Nanobody design against a Burkholderia PAAR domain-containing protein

This site on a PAAR domain-containing protein from Burkholderia posed a problem of mixed chemistry. Its strands and loops set exposed hydrophobic side chains among charged residues, threonines and glycines, so a binder had to cover nonpolar surface without stranding polar groups away from water. A nanobody of 123 residues was varied against it. All structures and outcomes here came from computational prediction, and real binding may behave differently.

Target sequence: MSRKFILKGDTTDHGGVVLDGIANSSFDGRELAYLGAPVFCAACKTQGVIVSDGGERTMTVMGKVVALEHDLCQCLCTPQPKLIPSQGTGTISR

Starting nanobody: QVQLQESGGGLVQAGGSLRLSCTTSGFISNLLLMSWFRQAPGEEREFVGAIALGNGRTDYADSVKGRFTISRDNAKNTFYLQMNSLKTEDTAVYYCAAGLENPRNNLTVDFYWGQGTQVTVSS

In silico complex, binder last:
Amino acid sequence: MSRKFILKGDTTDHGGVVLDGIANSSFDGRELAYLGAPVFCAACKTQGVIVSDGGERTMTVMGKVVALEHDLCQCLCTPQPKLIPSQGTGTISR
Amino acid sequence: QVQLQESGGGLVQAGGSLRLSCTTSGFISNLLLMSWFRQAPGEEREFVGAIALGNGRTDYADSVKGRFTISRDNAKNTFYLQMNSLKTEDTAVYYCAAGLENPRNNLTVDFYWGQGTQVTVSS
Repeated sequence: MSRKFILKGDTTDHGGVVLDGIANSSFDGRELAYLGAPVFCAACKTQGVIVSDGGERTMTVMGKVVALEHDLCQCLCTPQPKLIPSQGTGTISR
Repeated sequence: QVQLQESGGGLVQAGGSLRLSCTTSGFISNLLLMSWFRQAPGEEREFVGAIALGNGRTDYADSVKGRFTISRDNAKNTFYLQMNSLKTEDTAVYYCAAGLENPRNNLTVDFYWGQGTQVTVSS
């Protein structure tokens, strides 16, 4: 199964927006997001961070683990909001 | 500096429809997202849905998914919340809220609220 890359500016299913990406990376003109990147969560009005959904990780860029489709925003929401990719062509597969 | 005005609230029977409008005070160049929230008396303000300006993606809370739709009209600086198949638990004050990239620190978001419009769904 392939999982899509998350980019800076992508959203969560709770109105969150990814605020940062990996310097000097690019897909569709936007930086790749990474585990630990800040996310503003509109639903709980806090700044959270991207955390892994528990899946296996094999891709790093500039020492940062690339965030993938359905990774989570660690904020005050329960359940944690899911990250939603804005693009369909950039993926990691097994 | 950002001004948001909701309209379209009112009293409606269960099963009915309403369209809420959120008009901005002009073009907002650093707008990241426009969102809708609602608050019933004694409850926390609840996320309803959002549209991201960068890619046009809409996302909805599970409780309204399939019944509510967010859209925008760029020509009028207006965002809409179309609410169908309304239920009594949808009764709340509805707010639009704009998330703007902070001009001094692009790693933070300034969040601005409208004044709210009451929606009451009767059985």

Residues are numbered sequentially along each chain, with no antibody scheme, and every substitution was in the binder. Each candidate was made from and compared with the working design, meaning the best one up to that point. The starting nanobody, which met the target with all three CDRs and part of its framework, held that role first.

L32W, in CDR1, came out behind in the prediction. The leucine had made no consistent contact with the target, and with tryptophan the nanobody could not be placed reliably, so there were no contacts to explain the decline.

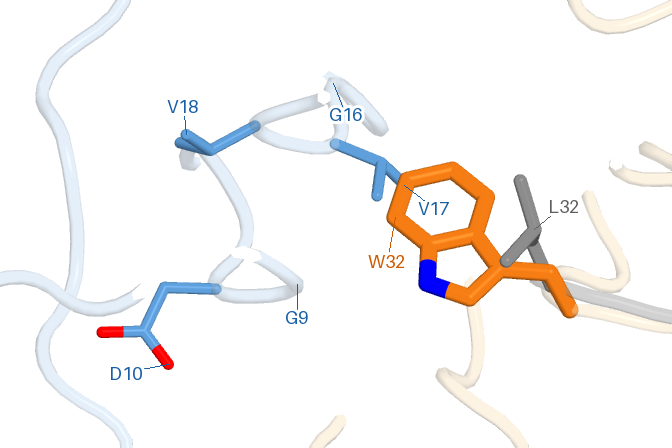
L32W laid onto the earlier design's pose near target G9, D10 and V17, with the old side chain gray, the new one orange and target residues blue. The close-ups each come from a single predicted structure, whose polar contacts are dashed; only those that persist from model to model count as bonds in the text.

The next candidate combined D59I in CDR2 with T108N in CDR3, and it ranked worse. Binder D59 had formed a hydrogen bond with target T11 and rested against D13, while binder T108 only grazed target L19 and Q47. The new complex was too uncertain to read. An isoleucine side chain cannot keep that hydrogen bond, but the effects of the two substitutions could not be separated.

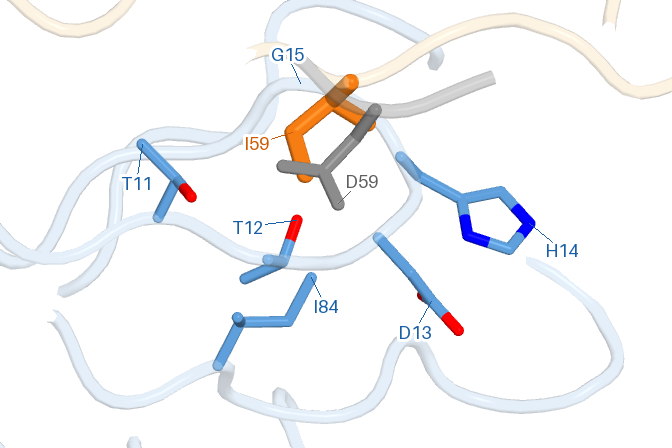
D59I beside target residues T11 through G15 and I84.

R57L, in CDR2, was computed to be unfavorable. The arginine had lain against target I84. Leucine might seem a natural partner for an isoleucine, yet no dependable binding geometry emerged, perhaps because it lacks arginine's reach and polar tip. The starting nanobody remained the working design.

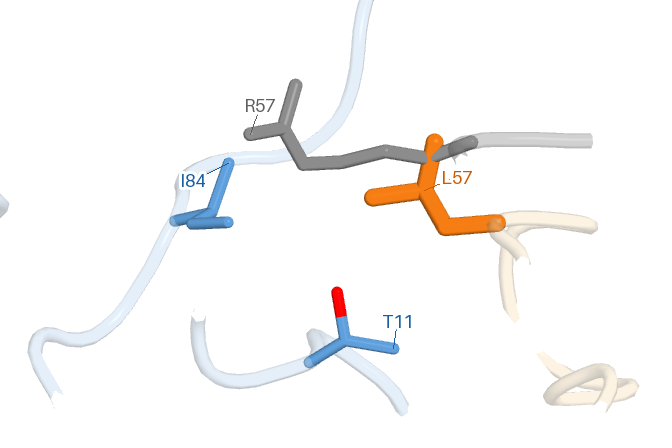
R57L with target T11 and I84.

With G99I in CDR3, the modelled interface improved greatly. Glycine had offered the target no lasting contact, whereas isoleucine packed against the ring of target F40, probably filling an empty space beside that hydrophobic surface. Elsewhere, binder L32 now reached target V17, and binder D59 settled against target G15 and hydrogen-bonded to its backbone. G99I was carried into the working design.

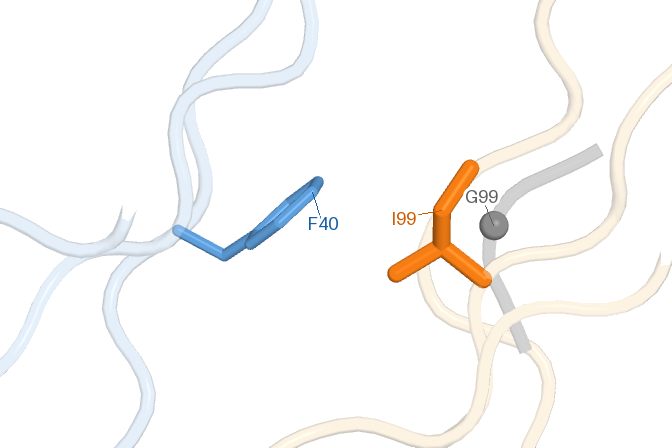
G99I with target F40.

L33M, in CDR1, left the ranking essentially unchanged. Methionine kept the leucine's contact with target V17 and extended to G15. The two side chains are similar in size and hydrophobicity, and the added contact brought no clear benefit, so leucine stayed.

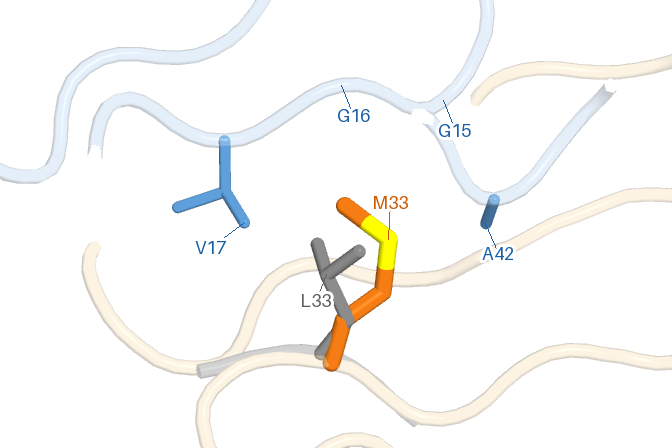
L33M among target G15, G16, V17 and A42.

I99L ranked far worse. Isoleucine had packed on target F40, but with its isomer the prediction gave no trustworthy arrangement of the two proteins. Leucine has the same volume and branches one carbon farther from the backbone, which suggests that shape mattered here as well as hydrophobicity.

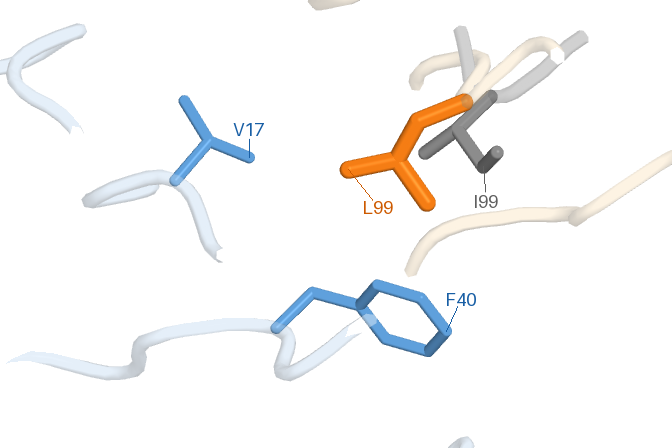
I99L near target V17 and F40.

A candidate pairing L32W with G54L in CDR2 came out ahead in the prediction. Where leucine 32 had touched only target V17, the broad tryptophan ring spread across K8, V17 and L19. At binder position 54, a glycine without a regular partner gave way to a leucine lying against target G9 and R30. Lysine and arginine have hydrocarbon stems, which can accommodate such nonpolar neighbors.

Both substitutions entered the working design, and neither could be credited alone. L32W had been unfavorable in the starting nanobody, so either its effect depended on I99 or L54 being present, or G54L outweighed its cost.

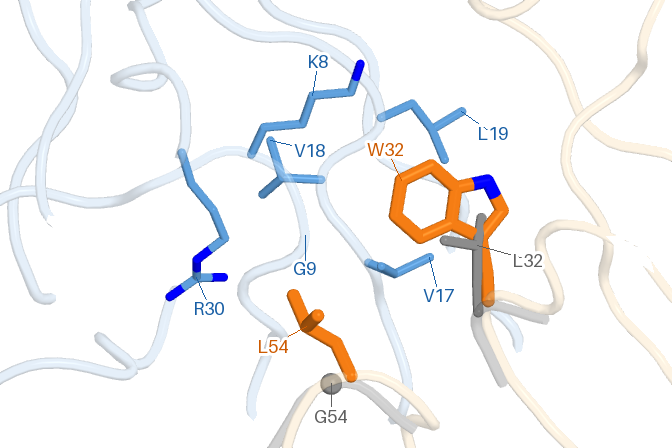
L32W and G54L with target K8, G9, V17, L19 and R30.

The modelled interface deteriorated with R57Q. In the working design, the arginine hydrogen-bonded to target T11 and the backbone of T12 while leaning on I84. Glutamine bonded to T11 and the backbones of T11 and I84, and touched S86, but lost the link to T12. Nearby, binder N55 gained hydrogen bonds to target G9 and D10, while binder L54 and D59 lost contact with target G9 and H14, respectively. The new bonds apparently did not make up for the arrangement they replaced.

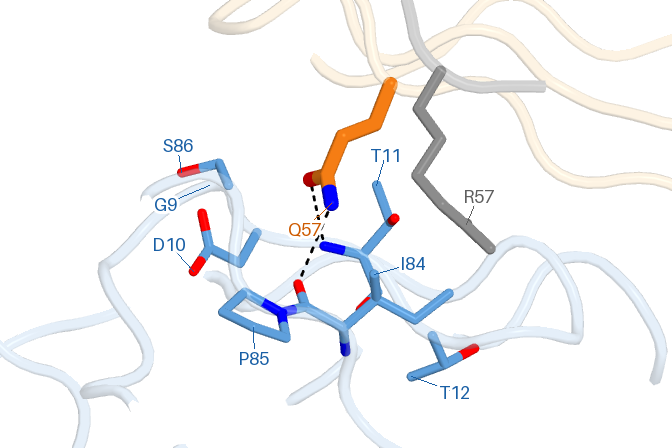
R57Q with target G9 through T12 and I84 through S86.

D59N fell far behind in the prediction. Aspartate had sat against target D13, H14 and G15, with a hydrogen bond to the G15 backbone. Asparagine, though almost the same shape, touched only target I84, and binder R57 also lost its bonds to target T11 and T12. A small chemical change thus seemed to undo the polar contacts of both CDR2 residues.

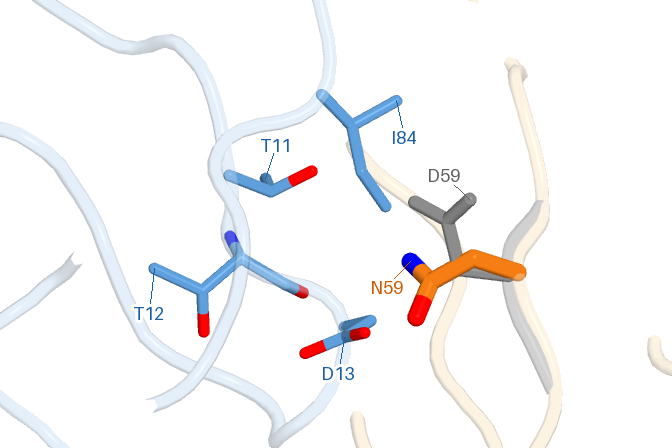
D59N near target T11, T12, D13 and I84, with the old binder laid onto the new pose.

S35K, in CDR1, was computed to be strongly unfavorable. The serine had just brushed target A42, and the lysine candidate had no reliable placement. A long, charged side chain may have found neither room nor enough water there.

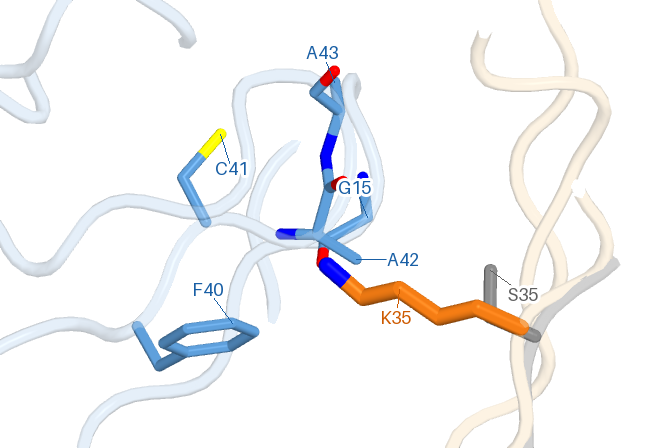
S35K laid onto the earlier design's pose, near target G15 and F40 through A43.

I99F ranked worse than the working design. Phenylalanine preserved the isoleucine's contact with target F40 and also reached A42, so the contacts alone did not explain the result. The flat, larger ring may have fitted the space less well than isoleucine.

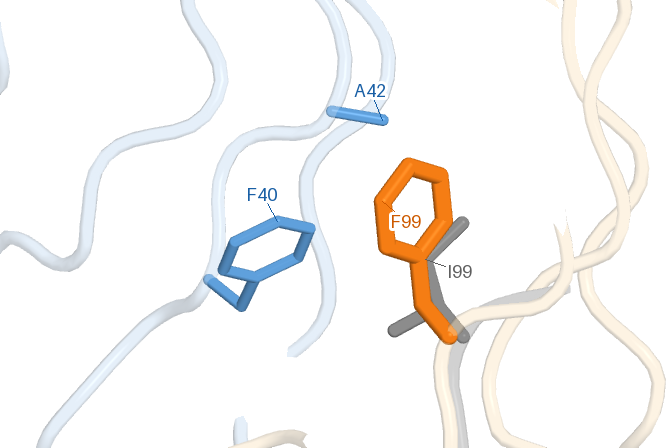
I99F beside target F40 and A42.

With R57W, the modelled interface deteriorated sharply. Tryptophan still lay against target I84, but the arginine's hydrogen bonds to T11 and the T12 backbone were gone. Hydrophobic contact with I84 appeared to be a poor replacement for them.

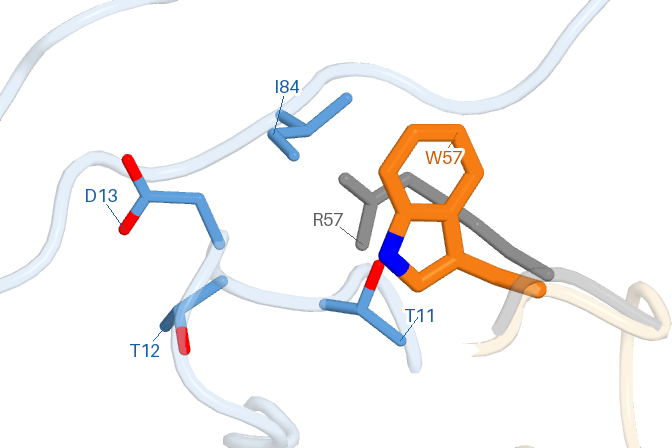
R57W with target T11, T12, D13 and I84.

N55L, in CDR2, ranked better. Asparagine had only skimmed target S86, while leucine packed against it. Although serine is polar, the gain plausibly came from a closer fit, using a side chain that costs less to remove from water than an amide. N55L joined G99I, L32W and G54L in the working design.

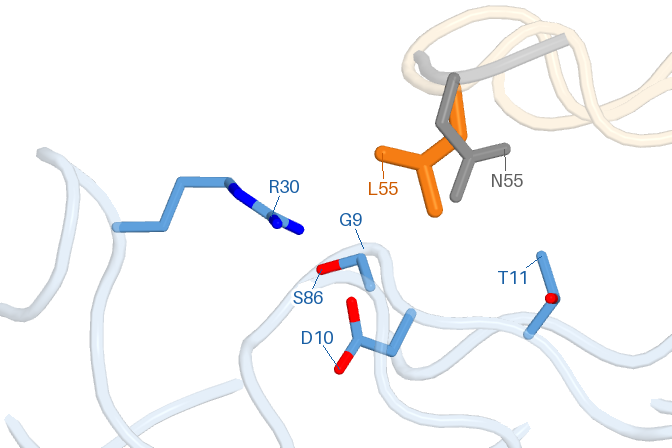
N55L with target G9, D10, T11, R30 and S86.

The CDR3 substitution F111M came out about level in the prediction. Phenylalanine had touched both target F40 and K45, and methionine kept only K45. The loss may have mattered little because binder I99 and V109 also covered F40. The working design retained phenylalanine.

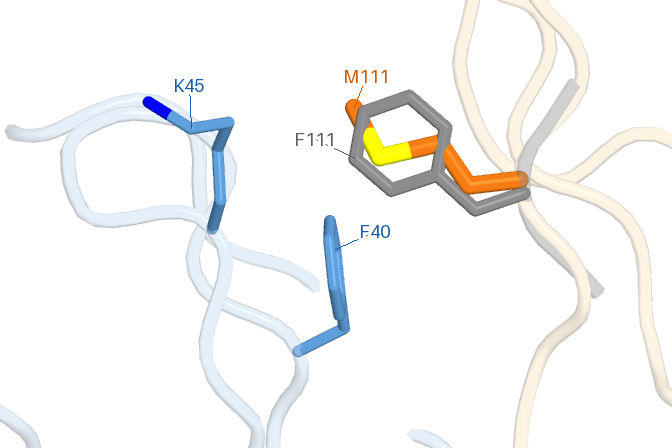
F111M beside target F40 and K45.

R57Y ranked far worse. Tyrosine rested on target S86 in place of the arginine's hydrogen bonds to T11 and the T12 backbone, and the nanobody shifted on the target. Binder W32, L33 and F37 picked up target G9, T11 and A42, respectively, but L33 left target V17, and framework F37 and R45 lost target K45. The spread of these changes suggested that position 57 helped set the orientation of the whole binder.

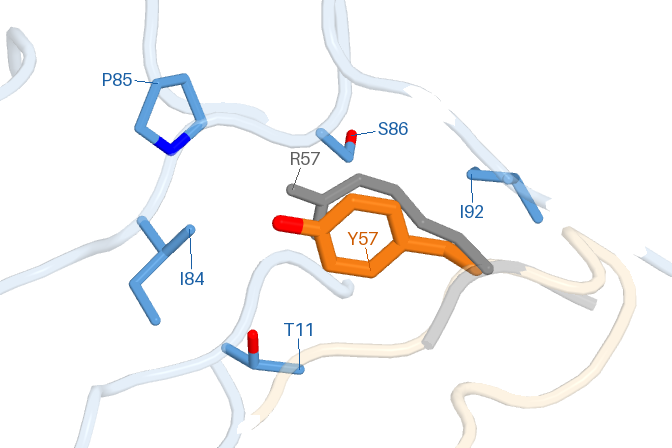
R57Y near target T11, I84, P85 and S86, with the old binder laid onto the new pose.

S35R came out far behind in the prediction. Serine's light contact with target A42 gave way to a complex too uncertain to interpret. Together with the lysine result, this pointed to a position that could not take a long, positively charged side chain, though size and charge were not tested apart.

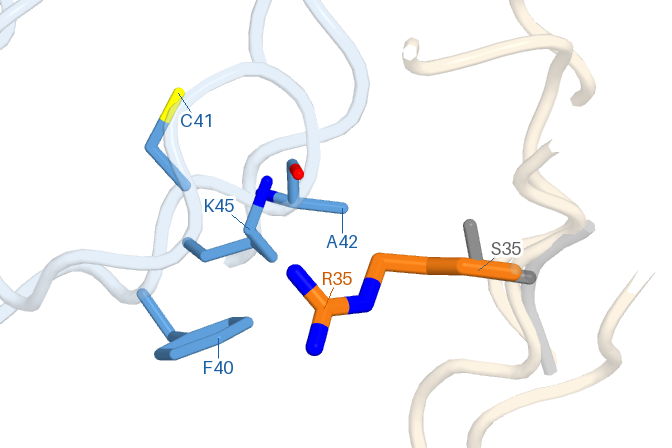
S35R laid onto the earlier design's pose, near target F40, C41, A42 and K45.

D59H was computed to be roughly neutral. Aspartate had contacted target D13 and G15 and bonded to the G15 backbone. Histidine stayed against G15 and instead hydrogen-bonded to T11 and the T12 backbone. Binder R57 exchanged its T12 bond for bonds to the backbones of target I84 and P85, while binder L54 lost target G9 and R30. These gains and losses appeared to balance, implying that a negative charge at 59 was not essential. Aspartate was kept.

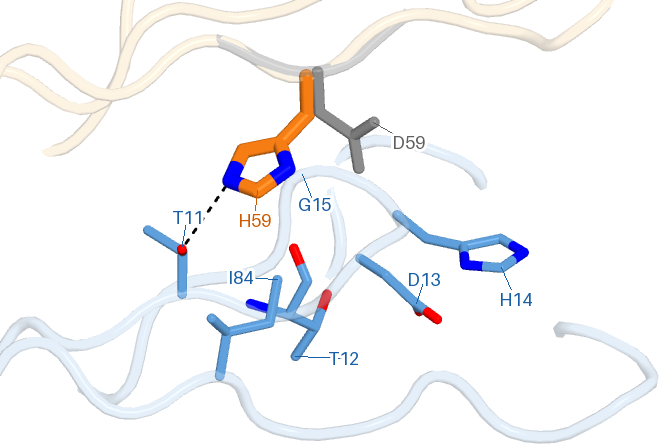
D59H beside target residues T11 through G15 and I84.

The best design overall carried L32W, G54L, N55L and G99I. It ranked far better than the starting nanobody, and its interface was predicted with confidence.

Final sequence: QVQLQESGGGLVQAGGSLRLSCTTSGFISNLWLMSWFRQAPGEEREFVGAIALLLGRTDYADSVKGRFTISRDNAKNTFYLQMNSLKTEDTAVYYCAAILENPRNNLTVDFYWGQGTQVTVSS

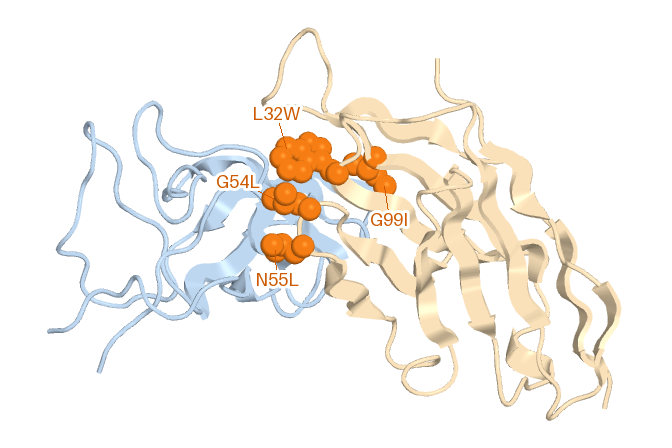
The whole final complex, with the target pale blue, the binder pale orange and the side chains that differ from the start as orange spheres.

For this target, the predictions favored hydrophobic cover over F40, V17 and L19. The largest gain came from isoleucine at binder position 99, against target F40, where glycine, leucine and phenylalanine all ranked lower. Binder V109 and F111 shared that ring, while W32 and L33 covered target V17, and methionine was tolerated at 33 and 111. Leucine was favored at 55, against target S86, and at 54, against target G9 and R30, although L54 and W32 were supported only as a pair. Binder L107 met target D20, P38 and Q47, framework F47 met target A42 and A43, and framework F37, R45 and W113 gathered around target K45. These latter positions, like V109, were never varied, so their preferences remained unknown.

Along the target stretch from T11 to G15, the predictions favored well-placed hydrogen bonds. Arginine at binder position 57 outranked every replacement, with leucine and glutamine behind and tryptophan and tyrosine far behind. Position 59 accepted aspartate or histidine, each of which bonded to that stretch, and position 35 did best as the small serine. The substitutions most clearly to avoid were large aromatics at 57, lysine or arginine at 35, and two that looked conservative on paper, D59N and I99L.